A binder for this site has to cover a patch of nonpolar side chains while also accommodating the charged groups and exposed backbone around it. Burying the first releases water, but burying the others costs energy unless each finds a partner. The target is the transcription elongation factor GreAB from a Syntrophomonadaceae bacterium, and the binder is a helical miniprotein of 71 residues. Every structure and binding effect described here is computed, not measured.

Target sequence: MGKTKLSFPVLEKLQTHLACIEEEKCQLMDRIFPHISQERADFENELENYVDQLSRFIKSAKKSETQVDSVPFVVIGSEVTVLDLKRKKPLTFKLVGPCDDSKSGCISCMSPVGRSLVLRKVDEAVSVEVPAGLFQYRVQAINM

Starting binder: SRRAERRAAAEREFRALYERHLEEMRARGADLDDPEDLQRALLNFLPLLEGKSPEVLEVAARHYREVYGIQ

Co-folded model of the target and the binder:
Amino acid sequence: MGKTKLSFPVLEKLQTHLACIEEEKCQLMDRIFPHISQERADFENELENYVDQLSRFIKSAKKSETQVDSVPFVVIGSEVTVLDLKRKKPLTFKLVGPCDDSKSGCISCMSPVGRSLVLRKVDEAVSVEVPAGLFQYRVQAINM
Amino acid sequence: SRRAERRAAAEREFRALYERHLEEMRARGADLDDPEDLQRALLNFLPLLEGKSPEVLEVAARHYREVYGIQ
Repeated sequence: MGKTKLSFPVLEKLQTHLACIEEEKCQLMDRIFPHISQERADFENELENYVDQLSRFIKSAKKSETQVDSVPFVVIGSEVTVLDLKRKKPLTFKLVGPCDDSKSGCISCMSPVGRSLVLRKVDEAVSVEVPAGLFQYRVQAINM
Repeated sequence: SRRAERRAAAEREFRALYERHLEEMRARGADLDDPEDLQRALLNFLPLLEGKSPEVLEVAARHYREVYGIQ
């Protein structure tokens, strides 16, 4: 059994999330990457790794009556607060799936910053270098 | 010169893409006078730069430096 304890509502949310990903995986890949390509292969590998890590965590977690609502690492659909290390200011957003319609307050998990944050834990930092610039963040909080 | 023409074309291409993106963000409910909403819009813009010419990417890099105001 895992050593991490999660509240029942959070554990149930994670189980539902995993089930939705498994149900939608093939349709999602065909929508975003309709043809064989390196980008499709990379996305599939990342998605499978995410599913594997999330599944292993869910299996190892124990239910707890006295747990907080946060999860131990960034999952798609969570609300994430990061410290922007270059601007020295916090930024809060909901991390959304590849095909979700982005609303105000959302960041796509397919964006360079969003992809870098998936599976990161509180206090972990990421450094994302893209042609447009360098972005550096530290995860401060994760809420489901 | 050809270099100047490429730079001017890149400026126009970047501005068209950027302004269209900002319009879309406002339609989705963003208040781009709010620094956090602007920051989120800028992060969501990054994927639209994939595959663009080096000239467009240089314009974009300058724009991000100016908007951040830190460098």

Residues discussed with numbers up to 71 are the binder's, and higher ones are the target's. At the outset, the binder's second helix lies across Leu91, Ile107 and Pro112, its third meets Pro131, Ala132 and Phe135, and Arg28 on its first reaches the loop around Ser104. This design is the current lead until a variant beats it.

The first round makes the change E36H, and by the model's reckoning the variant is a much weaker binder. Glu36, on the second helix, rests against the target's Leu91. Histidine removes the negative charge and substitutes a rigid ring, either of which might matter, but the variant has no reliable placement from which to judge.

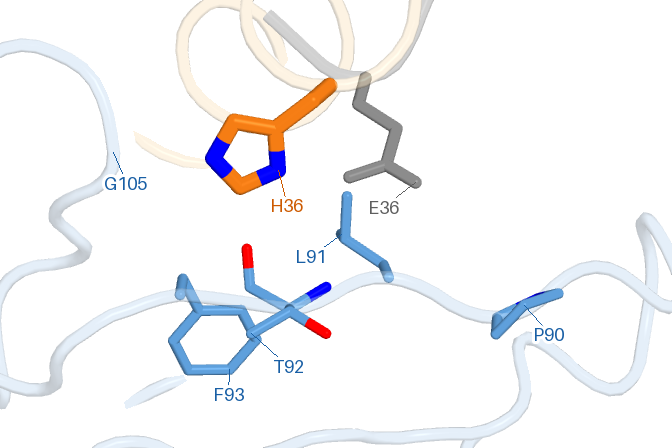
E36H overlaid on the earlier design's pose near Leu91 and Thr92, with the old side chain gray, the new one orange and target residues blue. Dashes in these pictures mark polar contacts in a single prediction; some don't hold up in repeat predictions, and the text doesn't count them.

Were the binder to take on N44T, the predicted result would be a large loss of binding. Asn44, also on the second helix, hydrogen-bonds to the backbone of the target's Cys106 and lies against Ile107. No trustworthy complex emerges with threonine, whose shorter, branched side chain plausibly cannot reach that backbone as the amide does.

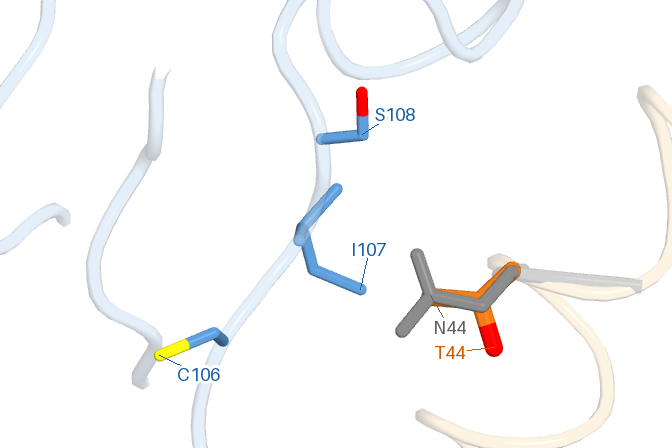
N44T overlaid on the earlier design's pose beside the target's Cys106, Ile107 and Ser108.

Following A60K, the binder is expected to bind far less tightly. Ala60, on the third helix, only grazes the target's Ala132, and the lysine variant cannot be positioned with confidence. A light contact need not mean spare room, and a long, charged chain may be hard to fit beside this nonpolar loop.

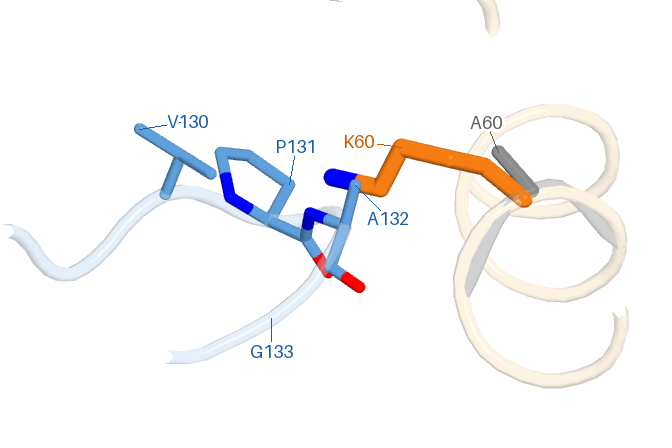
A60K overlaid on the earlier design's pose near the target's Pro131 and Ala132.

The next change is Q39E, and its computed effect is a tighter hold. Gln39, on the second helix, leans on the target's Arg87 and Leu91. Glutamate, nearly the same shape, keeps the Leu91 contact and forms a salt bridge with Arg87, which apparently outweighs its nearness to the negative Asp84. The binder's Leu49, Ala60 and Ala61 also settle against Pro131 as Leu57 leaves it. This variant becomes the current lead.

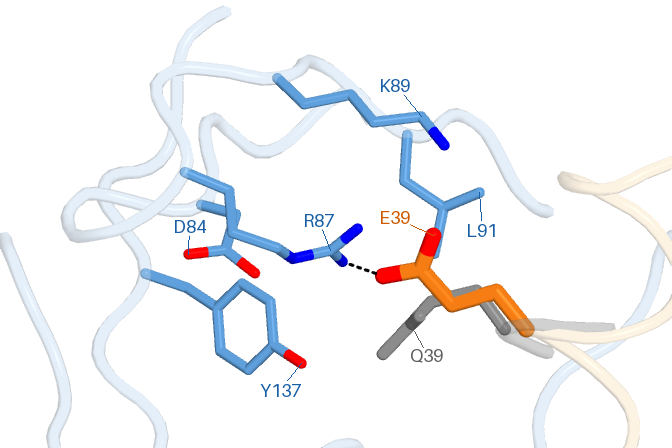
Q39E with the target's Asp84, Arg87, Lys89 and Leu91.

The model rates E39A/R40I/L46S a weaker binder than the current lead. All these positions are on the second helix. Ala39 gives up the salt bridge. Ile40 reaches the target's Phe93 but loses arginine's contact with Ile107 and its hydrogen bond to the Thr92 backbone, while Ser46 lets go of Pro112. Any of these could contribute, and the changes are dropped.

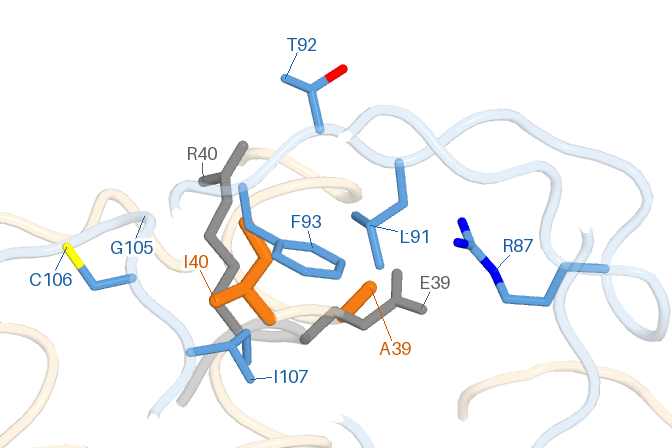
R40I and E39A with the target's Arg87, Leu91, Thr92, Phe93 and Ile107.

Adopting E36N/E39P/A61S would bring a steep predicted loss of binding. The variant has no dependable binding position. It removes both acids beside the target's Leu91, puts proline into a helix, and makes the Ala61 contact with Pro131 more polar. Proline lacks the backbone NH that a helix needs, so it is a suspect, but its effect is not isolated.

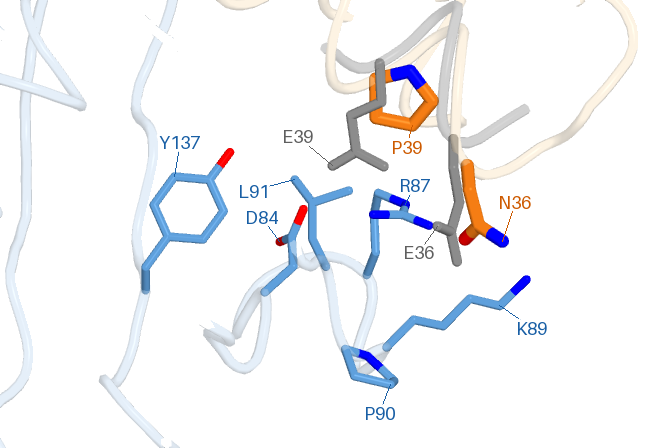
E39P and E36N near the target's Arg87, Lys89 and Leu91.

After I70F, the binder is predicted to bind less tightly. Ile70, in the tail beyond the third helix, just brushes the target's Phe135, whereas phenylalanine lies against Val130, Ala132 and Phe135. At a distance, the binder's Arg28 stops pressing on Ser102. The contacts do not readily explain the decline, and the current lead stays.

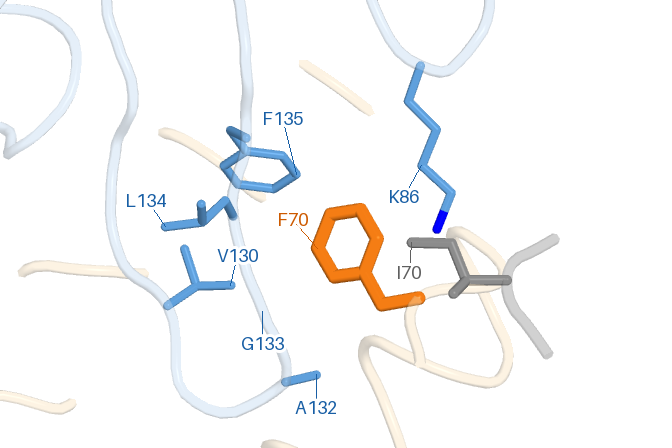
I70F with the target's Val130, Ala132 and Phe135.

With K52R, the modelled hold is about the same. Neither side chain, in the loop between the second and third helices, has a lasting contact with the target, and the charge is preserved. A backbone hydrogen bond appears between the binder's Gly29 and the target's Ser104 without evident benefit. Lys52 is kept.

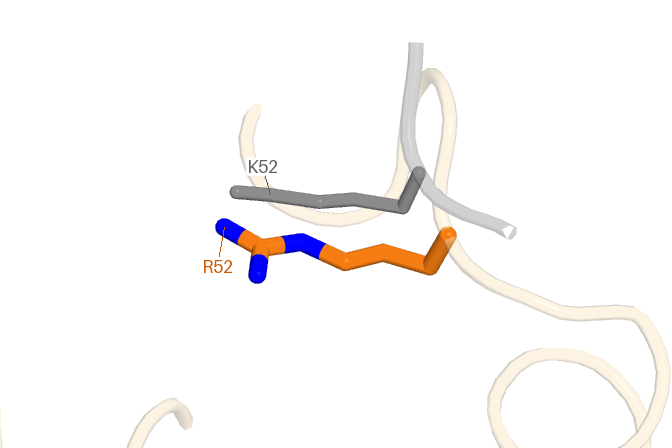
K52R, with no target residue close enough to be drawn.

By the model's estimate, the D37S variant is a weaker binder. Asp37, on the second helix, hydrogen-bonds to the target's Ser104 in the starting design but only skims it in the current lead. Serine makes no steady contact. So faint an interaction is a thin explanation, and the lost charge may matter too.

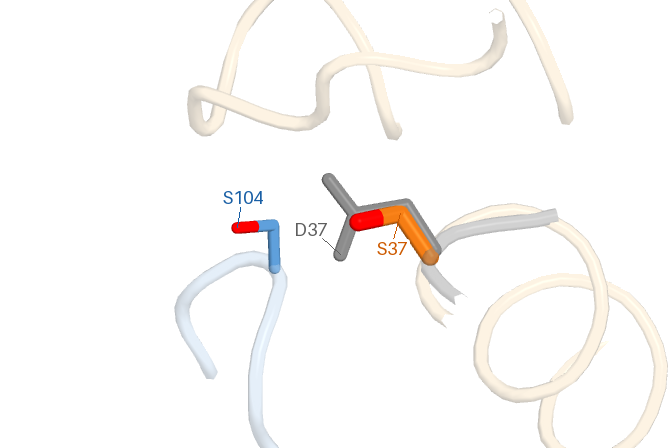
D37S beside the target's Ser104.

If the binder took on L49E, it would be expected to lose much of its binding. Leu49, on the second helix, covers the target's Pro131, and the glutamate variant yields no convincing complex. A proline ring offers nothing to compensate a carboxylate for shedding water, which is a likely reason.

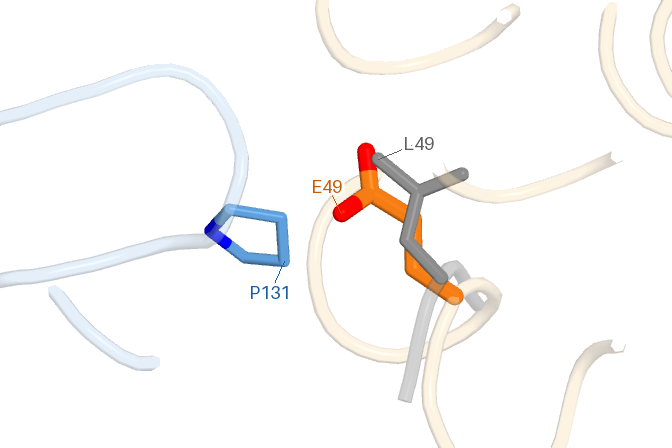
L49E beside the target's Pro131.

Following E36D/Y68F/I70F, the binder is predicted to bind more tightly. Asp36 keeps the contact with the target's Leu91 and adds a salt bridge to Lys89. Glu39 now pairs with Lys89 as well and is no longer close to Asp84. On the third helix, Phe68 stays on Phe135, and a backbone hydrogen bond to Arg87 replaces tyrosine's packing there. Phe70 spreads along Ala132, Gly133, Leu134 and Phe135.

Since I70F alone is unfavorable in the model, either its companions outweigh it or they let the ring sit better. All three are carried into the new current lead.

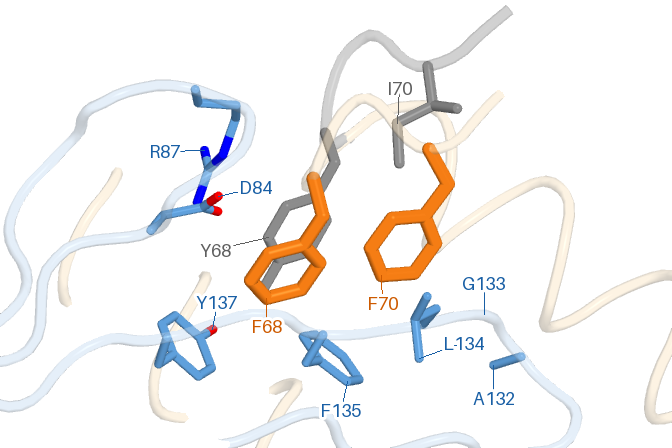
Y68F and I70F with the target's Arg87, Ala132, Gly133, Leu134 and Phe135.

Next comes H63V, and the computed hold is tighter. Position 63, on the third helix, has no sustained contact with the target before or after, so the interface does not explain the gain. An effect on the binder's own packing is possible. Val63 joins the current lead.

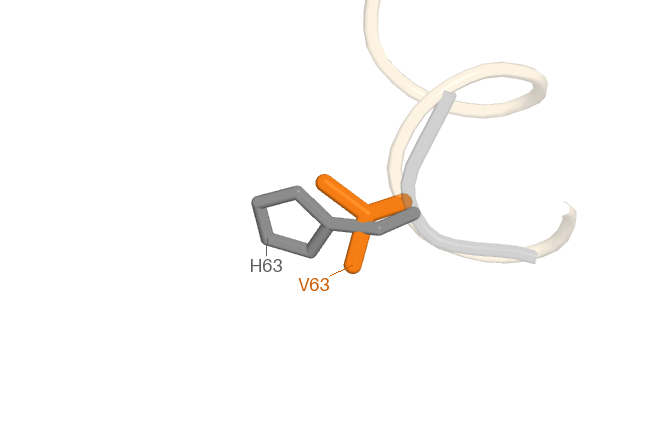
H63V, with no target residue near enough to be shown.

The model judges D36N/L46V/Y64W a far weaker binder. Neutral Asn36 loses the salt bridge to the target's Lys89, as does the unchanged Glu39. The shorter Val46 keeps Pro112 but no longer reaches Val130 or Phe135, and Trp64, on the third helix, leaves Phe135 for Val130 and Pro131. Both charge pairing and nonpolar cover suffer, so no single change can be blamed.

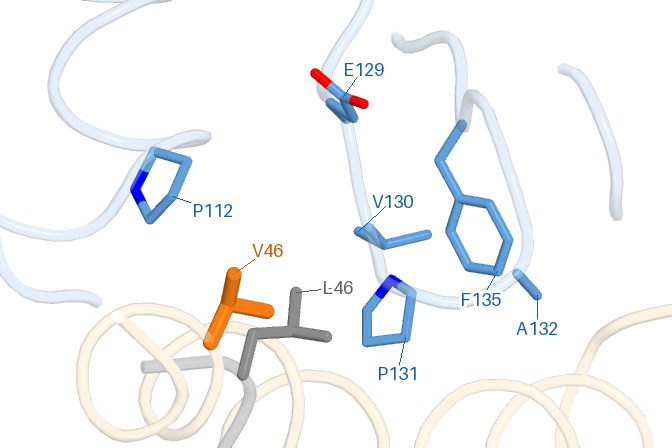
L46V with the target's Pro112, Val130 and Phe135.

Were the binder to acquire A30V/D36E/F70I, the modelled result would be a large drop in binding. Val30, in the loop after the first helix, scarcely reaches the target's Lys103 and Ser104, and the backbone hydrogen bonds from Arg28 and Gly29 to Ser104 disappear. Glu36 finds no steady partner despite its charge, and Ile70 retains only Phe135. This fits a preference for Asp36 and Phe70 in this setting, though Val30 could also be responsible.

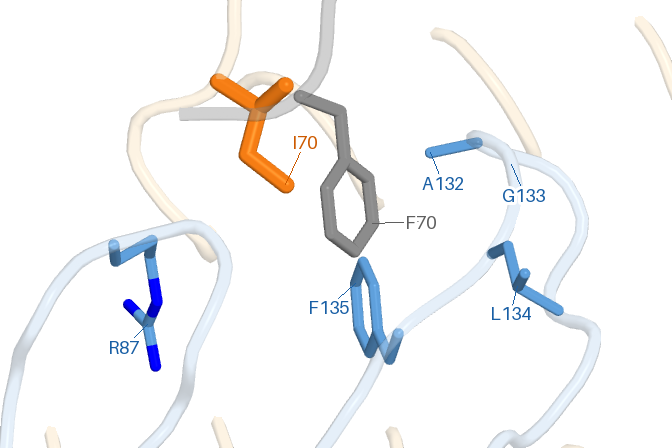
F70I with the target's Ala132, Gly133, Leu134 and Phe135.

After Y64H, the binder is expected to bind much less tightly. Tyr64 spans the target's Ala132 and Phe135, while the smaller, more polar histidine touches only Ala132. The backbone hydrogen bonds from the binder's Val67 and Phe68 to Arg87 also vanish, suggesting that tyrosine helps seat the end of the third helix.

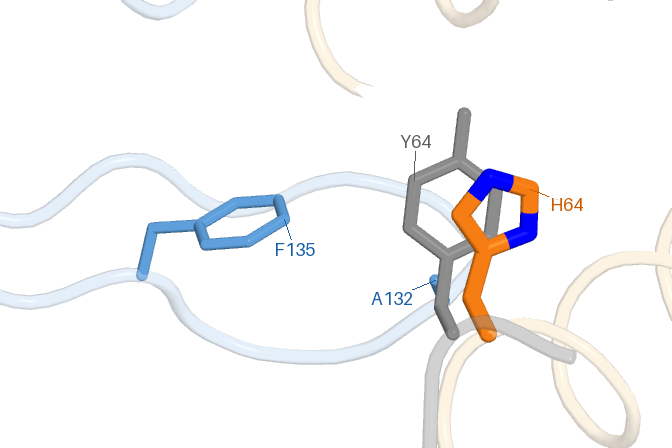
Y64H with the target's Ala132 and Phe135.

For F68L, the predicted hold is looser. Leucine preserves the backbone hydrogen bond to the target's Arg87, which needs no particular side chain, but gives up the contact with Phe135. Being nonpolar is apparently not enough here without the reach and flat face of a ring.

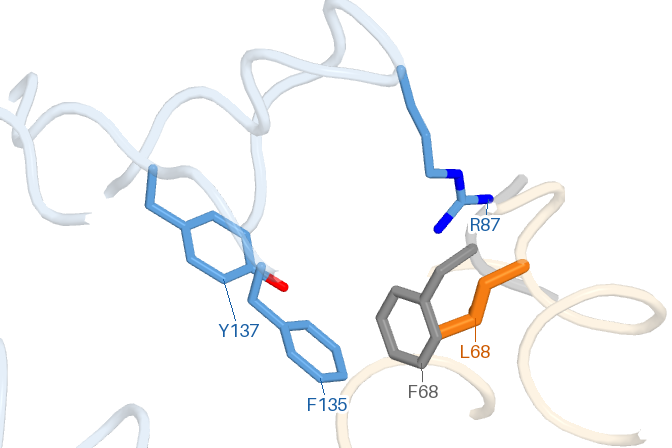
F68L with the target's Arg87, Phe135 and Tyr137.

In the model, R28Y/R40Y/F70W is a much weaker binder. Tyr28 trades a salt bridge with the target's Asp101 for a hydrogen bond and loses the backbone link to Ser104. Tyr40 still bonds to the Thr92 backbone and gains Phe93, but leaves Ile107. Trp70 adds Val130 to its neighbors. The new aromatic contacts do not make up for whatever is lost, and the set is discarded.

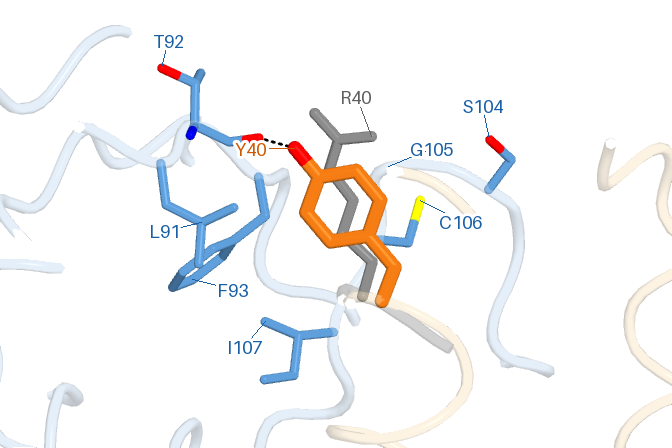
R40Y with the target's Leu91, Thr92, Phe93 and Ile107.

Taking on F68V would mean a large predicted loss of binding. Like leucine, valine keeps the backbone bond to the target's Arg87 and misses Phe135. It is shorter still, and its branching near the backbone suits helices poorly, which may explain the greater cost.

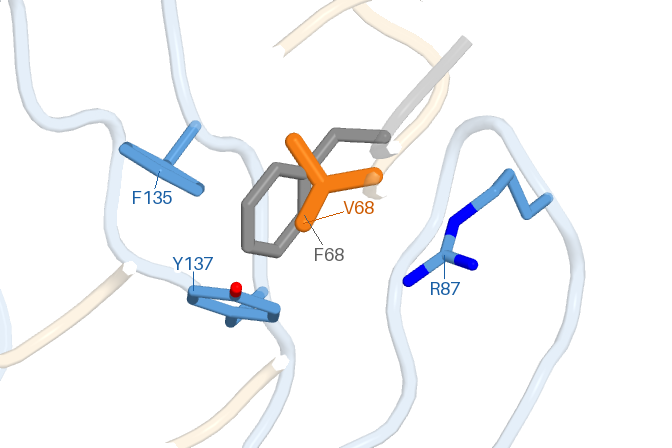
F68V with the target's Arg87, Phe135 and Tyr137.

The best design overall is therefore the current lead, E36D/Q39E/H63V/Y68F/I70F. It is predicted to bind far better than the starting design, with a confidently modelled interface.

Final binder: SRRAERRAAAEREFRALYERHLEEMRARGADLDDPDDLERALLNFLPLLEGKSPEVLEVAARVYREVFGFQ

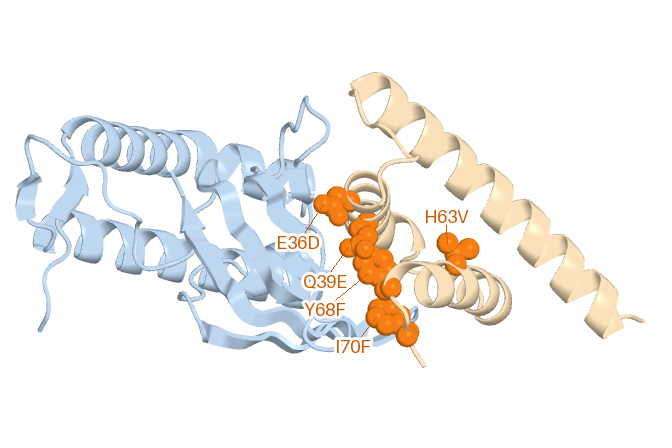
The whole final complex, with the target pale blue, the binder pale orange and the side chains that differ from the start as orange spheres.

The predictions favor a binder that meets the target's Arg87 and Lys89 with acids: glutamate at 39 and, on evidence from combined changes, aspartate at 36. They favor Asn44 for bonding to the target's backbone at Cys106, and keeping Asp37. Arg40 bonds to the Thr92 backbone and Arg28 pairs with Asp101, though neither is tested alone.

The nonpolar center is carried by the binder's Leu43, Leu46 and Pro47, over the target's Ile107, Pro112, Val113 and Val130. Around the target's Phe135, the predictions favor aromatic rings: Tyr64, Phe68 and, only in company with the changes at 36 and 68, Phe70. Val63 is preferred for reasons the contacts do not reveal. What the predictions advise against is glutamate at 49 or lysine at 60 beside the Pro131 loop, histidine at 36, threonine at 44, smaller side chains at 64 or 68, and assuming that a larger residue helps simply because it touches more of the target.